Engineer: The target is an AsnC family protein from Rhodobacterales, possibly just one domain of it: MRATFVQLRCKPGQTYKVAEQIMLKELHSELYSTSGDWDLLIKLYIPEDQDIGKFINEMLVDVAGVERSLTTLTFKAF

The starting binder is a nanobody, numbered sequentially along its chain: QVQLVESGGGLVQAGGSLRLSCAASGITVRSSDMAWYRQDPGKQRALVARIYFDGSIKYDDSVKGRFTISRDNAKNTVHLQMNSLKPEDTAVYYCNALRLRDPEEYWGQGTQVTVSS

A model of the two together, with the target as the first chain:
């Protein structure tokens, strides 16, 4: 399985509320609050036979407080 | 500790019905991909039906229209309703779970289904 990373930019003051909603989905491997231009970093392992876009959409559906997301696919772990 | 416990197998006449159940503990059915597999003697396990965490469903072509997979998220259970059973459906049926958080696959012990002609 390859890792996929999602970074979220959250509305001011909403980062921990967004994180709580993501935790309740139980789809993430790792979840961190981060400094800089993004507020949350999510590590996912998406099964090879599943649509990546659909998986991420299901993780984020009905999650209040998200302004932007950025998905980073990976190809090889060293 | 993840545990999957199947029940509902047995002996049934051709044309009859059985309902298999899988009780899950240590894993959340709502957040997992759940499946039923079958194993014939001397063969590899084969997918019968899968219900994905998002609620979408996939069936093997041989069981479409006869079998229905379902889940009860509140009871943390998965079911396989087996109708119009044929002798060819005779096999050991296994509950399978793919936990999506830190993905790992789990198997039950299996339940025997025997369909007599």
């Amino acid at each position: 399985m390859r890792a996929t990373f999602v970074q979220l930019r959250c509305k001011p003051g909403q980062t921990y509320k967004v994180a709580e909603q993501i935790m309740l989905k139980e789809l993430h491997s790792e979840l961190y609050s981060t400094s800089g231009d993004w507020d949350l970093l999510i590590k996912l392992y998406i099964p090879e036979d599943q649509d990546i876009g659909k998986f991420i959409n299901e993780m984020l559906v009905d999650v209040a407080g998200v302004e932007r997301s950025l998905t980073t696919l990976t190809f090889k772990a060293f | 500790q993840v545990q999957l416990v199947e029940s509902g197998g047995g002996l049934v006449q051709a044309g009859g019905s059985l309902r298999l159940s899988c009780a899950a503990s240590g894993i959340t059915v709502r957040s997992s991909d759940m499946a039923w597999y079958r194993q014939d003697p001397g063969k590899q396990r084969a997918l019968v039906a899968r219900i994905y965490f998002d609620g979408s469903i996939k069936y093997d072509d041989s069981v479409k229209g006869r079998f229905t997979i379902s889940r009860d998220n509140a009871k943390n259970t998965v079911h396989l309703q087996m109708n119009s059973l044929k002798p060819e459906d005779t096999a050991v049926y296994y509950c399978n779970a793919l936990r999506l958080r830190d993905p790992e696959e789990y198997w039950g012990q299996g339940t025997q289904v025997t369909v007599s002609s």

Where does it sit?

Analyst: On a patch spanning target Met1, Lys25 to Ser29, and exposed residues from Tyr45 to Glu58. The binder's CDR1 lies by target Glu26 and Gln50, CDR2 reaches the helix carrying Lys54, Phe55 and Glu58, and CDR3 covers Leu27 and Pro47. All structures and outcomes here come from prediction, with no binding measured.

Engineer: The first round is Thr28Ser + Tyr52Asp. Thr28 in CDR1 hydrogen-bonds to target Glu26, and Tyr52 in CDR2 packs against target Gln50. Does the binder bind better?

Analyst: No, it is predicted to bind worse. Both new residues only graze those partners. Binder Arg30 and Ser31 pick up polar contacts with target Glu26, but CDR3 loses some packing. The smaller side chains probably fill the site less well, so the starting design remains the parent.

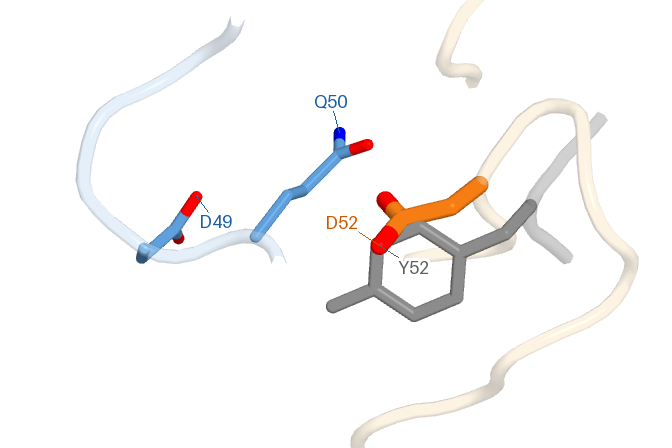
Tyr52Asp beside target Asp49 and Gln50, with the old side chain gray, the new one orange and target residues blue. These views use one predicted model apiece and draw its polar contacts as dashes; only those that persist from model to model count as bonds in the text.

Engineer: Binder Ser31 hydrogen-bonds to the backbone of target Lys25 and touches Glu26, while Arg101 in CDR3 lies against target Glu26 and His28. Does Ser31Arg + Arg101Lys improve complementarity?

Analyst: No, predicted binding worsens sharply, and the model cannot place the binder reliably. Arginine may be too bulky so near the target backbone, or lysine may pack less well than a flat guanidinium group.

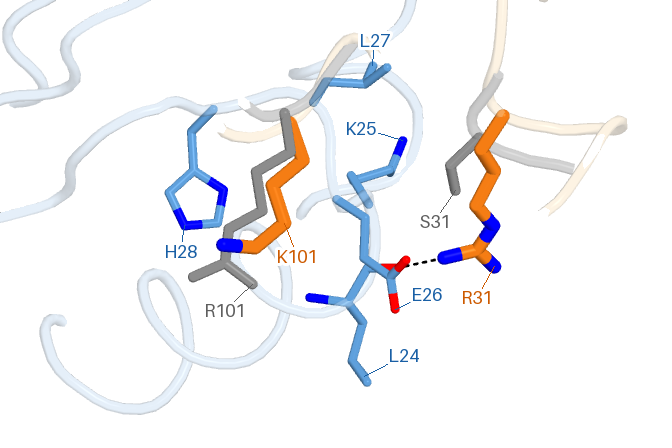
Ser31Arg + Arg101Lys near target Lys25, Glu26 and His28.

Engineer: In CDR3, Leu100 nestles against target Leu27, Pro47 and Phe55, and Asp102 hydrogen-bonds to target Ser29. Would Leu100Ile + Asp102Ser leave binding unaffected?

Analyst: No, it is expected to drop steeply, with no dependable docking position. Isoleucine branches closer to the backbone and may not fit that hydrophobic patch, though the serine could also contribute.

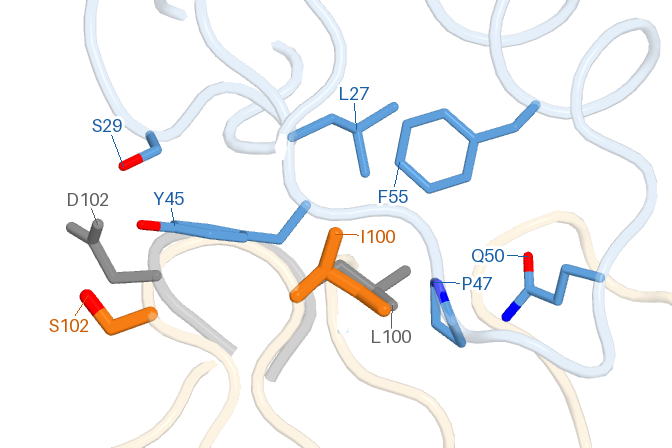
Leu100Ile + Asp102Ser with target Leu27, Ser29, Pro47 and Phe55.

Engineer: Binder Asp33 hydrogen-bonds to target Gln50, and Ser56 just brushes target Lys54. What does Asp33Asn + Ser56Lys do to the interaction?

Analyst: Nothing notable; the modelled interaction holds, and the parent stays. Asn33 keeps the hydrogen bond, suggesting that it needs no charge, and Lys56 finds no lasting partner. The binder loses Ser31's bond to target Lys25 and Asp54's salt bridge to target Lys54 without evident cost.

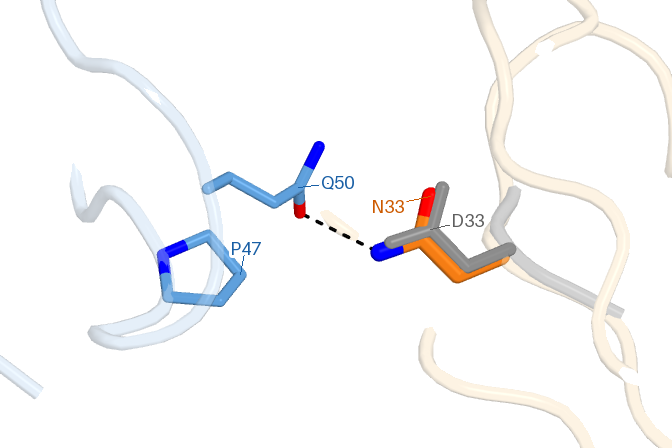
Asp33Asn beside target Pro47 and Gln50.

Engineer: Pro103 in CDR3 rests on target Met1 and Tyr45. Is binding better with Pro103Ser?

Analyst: Yes, it is predicted to be better, and this becomes the parent. Ser103 keeps only the Met1 contact, and binder Tyr52 now packs on target Asp49. Binder Asp54, Arg101 and Asp102 each lose an interaction, so the contacts don't readily explain the gain.

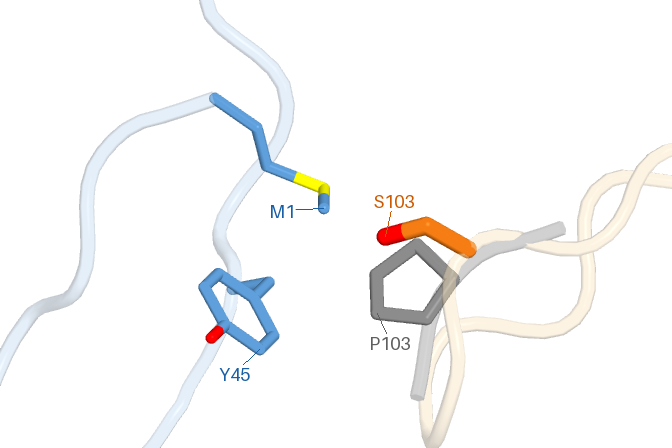
Pro103Ser next to target Met1 and Tyr45.

Engineer: Binder Leu98 touches target Pro47, which Leu100 also covers along with Leu27 and Phe55. Does Leu98Val + Leu100Ile improve the fit?

Analyst: No, computed binding is far worse, and the binder has no credible placement. Both replacements remain hydrophobic, so shape is the likely problem. Leu100Ile is common to two severe losses, but neither isolates it.

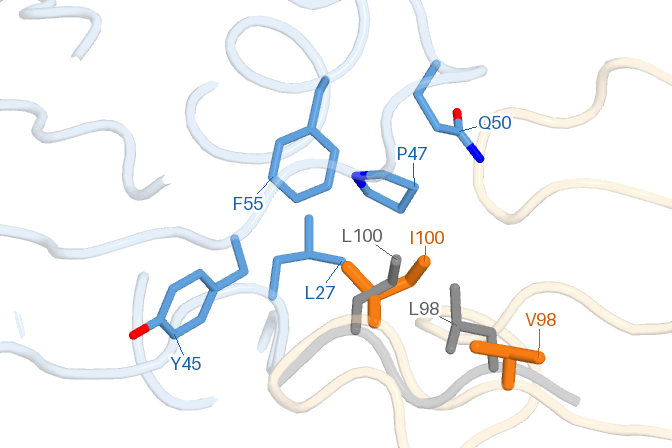
Leu98Val + Leu100Ile around target Leu27, Pro47 and Phe55.

Engineer: Binder Tyr52 now hydrogen-bonds to target Asp49 and lies against both it and Gln50, while Ser103 touches target Met1. Would Tyr52Asp + Ser103Gly leave binding as it is?

Analyst: No, predicted binding drops. Asp52 hardly reaches target Gln50, Gly103 hardly reaches Met1, and binder Leu98 comes off Pro47. Replacing the ring with a short acid near target Asp49 plausibly hurts, although the glycine may share the cost.

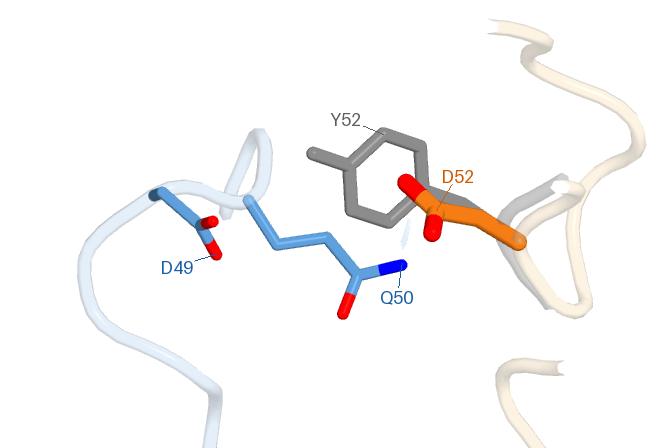
Tyr52Asp near target Asp49 and Gln50.

Engineer: In CDR1, Thr28 hydrogen-bonds to target Glu26, and Ser31 touches that residue while bonding to the Lys25 backbone. What does Thr28Leu + Ser31Gly do?

Analyst: It loosens the modelled interaction. Leu28 still packs on target Glu26, but Gly31 only skims Lys25 to Leu27. Losing two hydroxyls along this polar edge is a likely cause.

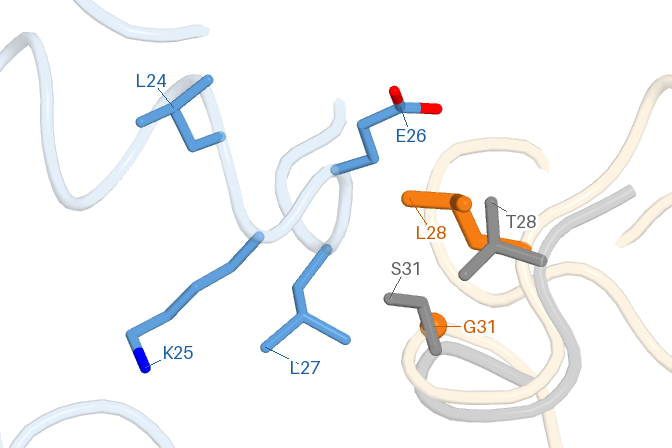
Thr28Leu + Ser31Gly along target Lys25, Glu26 and Leu27.

Engineer: Arg50 in CDR2 scarcely meets target Asp49, and binder Asp102 now has no consistent contact. Does Arg50Lys + Asp102Asn bind better?

Analyst: Yes, the prediction is better, making this the parent. Lys50 forms a salt bridge with target Asp49, and binder Arg101 regains target His28. Asn102 has no stable partner. The salt bridge is the most apparent explanation, but the two changes aren't separated.

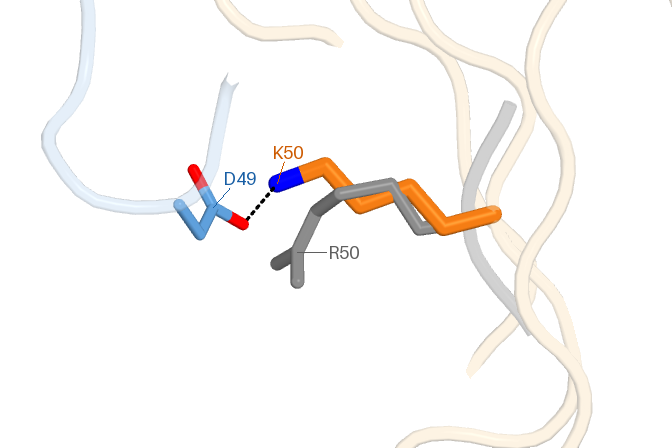
Arg50Lys beside target Asp49.

Engineer: With binder Lys50 paired to target Asp49, does Lys50Met improve complementarity?

Analyst: No, predicted binding worsens greatly. Met50 has no lasting target contact, and binder Tyr52 stops packing on Asp49. Methionine is similar in length but uncharged, so a positive charge probably matters here. The earlier arginine suggests that it must also be well placed.

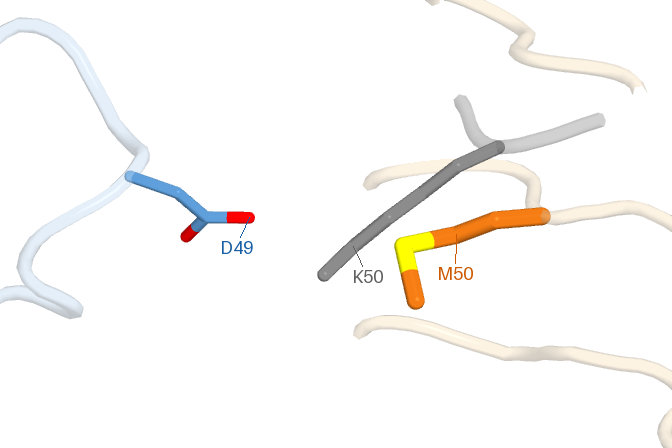
Lys50Met beside target Asp49.

Engineer: Binder Leu100 sits on target Leu27, Pro47 and Phe55, and Ser103 on Met1. Is it true that Leu100Lys + Ser103Ile makes no difference?

Analyst: No, expected binding falls drastically, and no trustworthy complex emerges. Burying lysine's charge against nonpolar residues would be costly, though Ile103 cannot be ruled out.

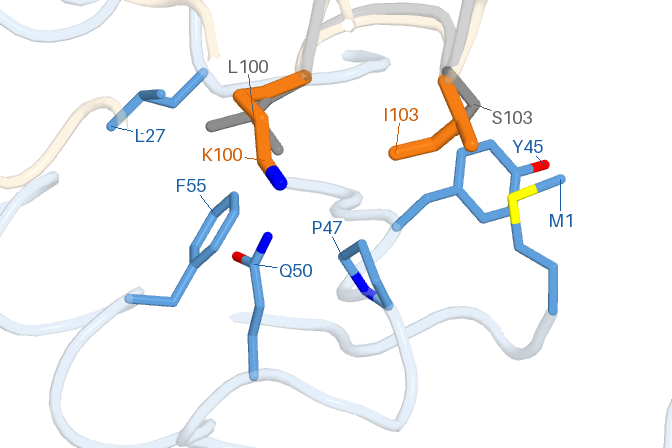
Leu100Lys + Ser103Ile with target Met1, Leu27, Pro47 and Phe55.

Engineer: Phe53 in CDR2 packs against target Leu27, Phe55, Glu58 and Met59. What does Phe53Asn do?

Analyst: It greatly loosens the predicted interaction. Asn53 makes a hydrogen bond to target Gln50 but gives up the ring's packing. That bond apparently cannot make up for uncovering a largely hydrophobic surface.

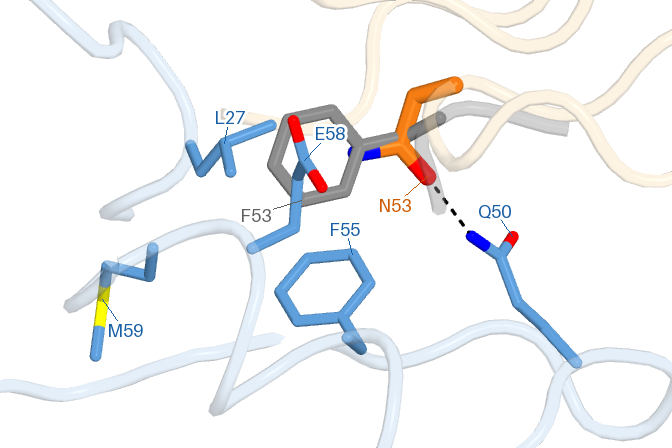
Phe53Asn among target Leu27, Gln50, Phe55, Glu58 and Met59.

Engineer: Binder Ser31 bonds to the backbone of target Lys25, and Asp33 to target Gln50. Is binding better with Ser31Gly + Asp33Glu?

Analyst: No, it is modelled as much worse. Both hydrogen bonds go, and the longer Glu33 lies on target Pro47 with its charge near Asp49. Repulsion there may explain why this loss exceeds the earlier one involving Gly31, though the parent and accompanying change differ.

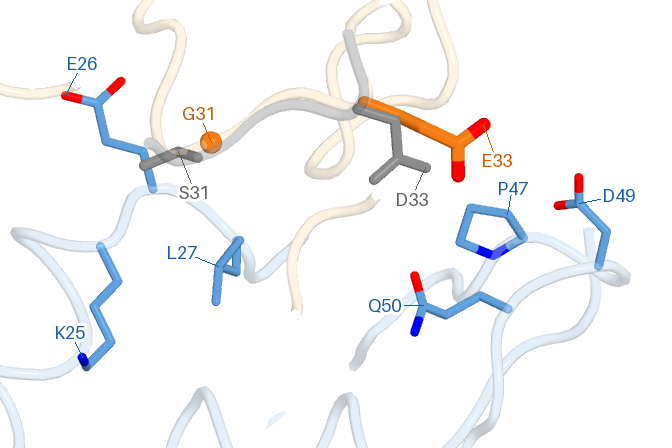
Ser31Gly + Asp33Glu near target Lys25, Pro47, Asp49 and Gln50.

Engineer: Binder Thr28 still hydrogen-bonds to target Glu26. Does Thr28Val improve the fit?

Analyst: No, computed binding worsens. Val28 makes only glancing contact with Glu26. Valine has nearly threonine's shape, which points to the hydroxyl. Serine didn't keep the bond in the first round either, so threonine's methyl may help orient it.

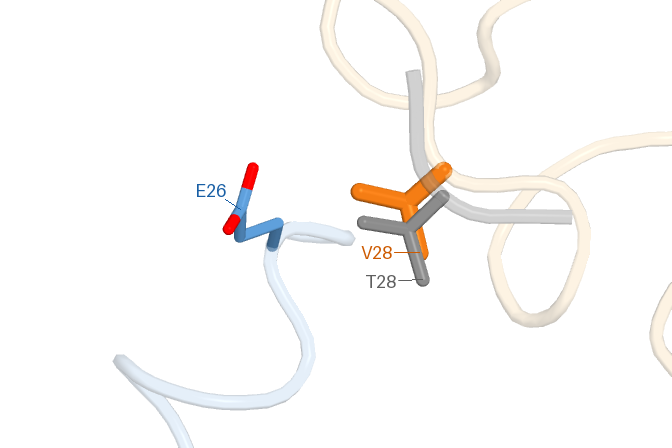
Thr28Val next to target Glu26.

Engineer: Binder Arg30 has no regular partner, while Tyr52 bonds to target Asp49 and packs on it and Gln50. Would Arg30Tyr + Tyr52Ala leave binding unaffected?

Analyst: No, predicted binding drops heavily, leaving the binder's position uncertain. Alanine removes both ring and hydroxyl, which seems the likelier cause, but the added bulk of Tyr30 might interfere too.

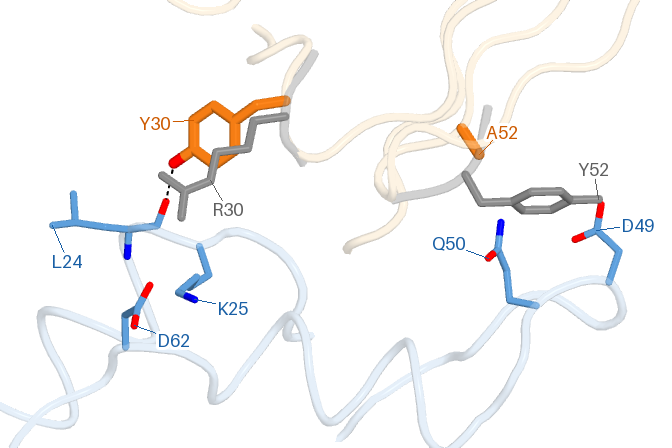
Arg30Tyr + Tyr52Ala near target Leu24, Lys25, Asp49 and Gln50.

Engineer: Binder Asp54 leans on target Lys54, and Leu100 covers target Leu27, Pro47 and Phe55. What does Asp54Gly + Leu100Asp do?

Analyst: It severely loosens the expected interaction, and the model finds no convincing arrangement. A short carboxylate probably suits that nonpolar patch poorly, while the glycine's share is unknown.

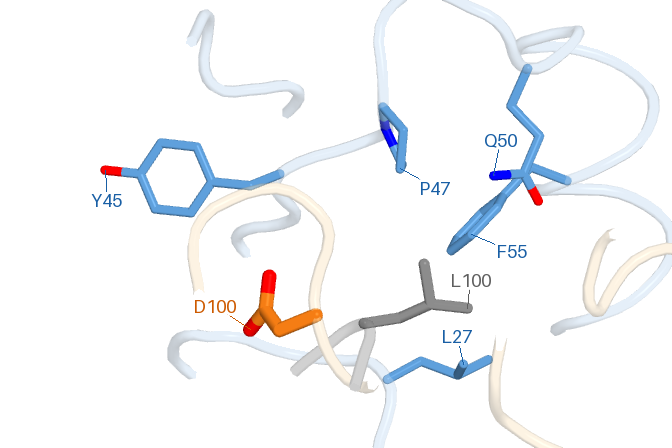
Leu100Asp, laid onto the parent's pose, with target Leu27, Pro47 and Phe55.

Engineer: Binder Asp54 touches target Lys54, and Ser103 touches target Met1. Does Asp54Tyr + Ser103Pro bind better?

Analyst: Yes, it is predicted to bind better, and it becomes the parent. Tyr54 spreads across target Gln50, Lys54 and Glu58 and hydrogen-bonds to the Asp51 backbone. Pro103 regains target Tyr45, binder Ser56 bonds to target Lys54, and Asn102 bonds through its backbone to target Ser29. Since serine earlier beat proline at 103, the tyrosine is the likelier source of the gain, though it isn't tested alone.

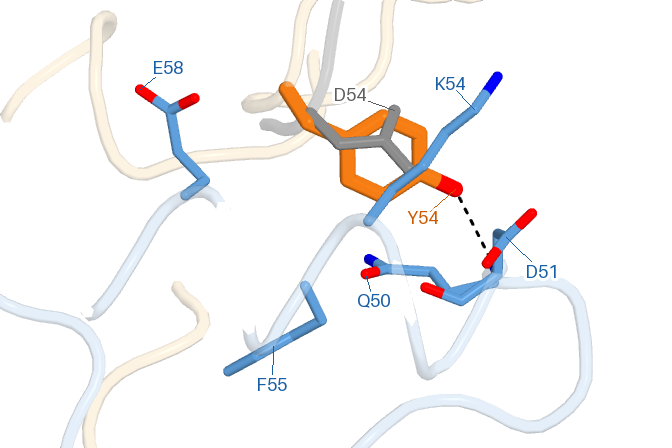
Asp54Tyr against target Gln50, Asp51, Lys54 and Glu58.

Engineer: Which design is best overall?

Analyst: That one, with a confidently modelled interface and far better predicted binding than the start. It carries Arg50Lys + Asp54Tyr + Asp102Asn, with position 103 back at proline: QVQLVESGGGLVQAGGSLRLSCAASGITVRSSDMAWYRQDPGKQRALVAKIYFYGSIKYDDSVKGRFTISRDNAKNTVHLQMNSLKPEDTAVYYCNALRLRNPEEYWGQGTQVTVSS

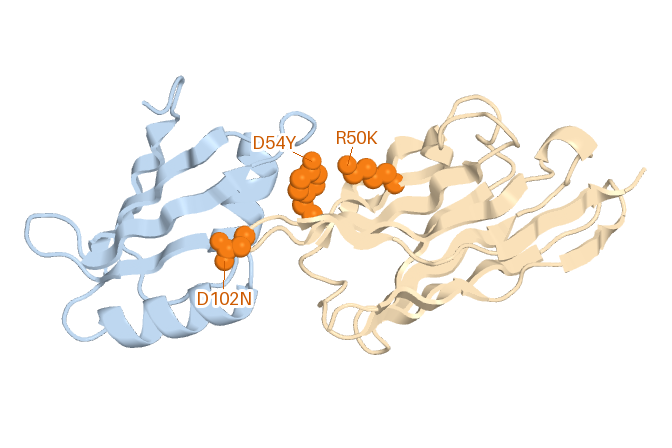
The whole final complex, with the target pale blue, the binder pale orange and side chains that differ from the start as orange spheres.

Engineer: So what does this target want from a binder?

Analyst: The predictions favor a hydrophobic center, with binder Phe53 and Leu100 covering target Leu27 and Phe55, and Leu98 joining Leu100 on Pro47. Around it, they favor binder Lys50 and Tyr52 at target Asp49, Tyr54 along the neighboring helix, Thr28 bonding to Glu26, and a short aspartate or asparagine at binder position 33 for target Gln50. Binder position 103 accommodates proline or serine.

They disfavor swapping the binder's Phe53 for a small polar residue, or removing the charge at 50 or the hydroxyl at 28. On the evidence of paired changes only, they also argue against charged or beta-branched residues at 100, small ones at 52, glycine or arginine at 31, and a longer acid at 33 that approaches target Asp49.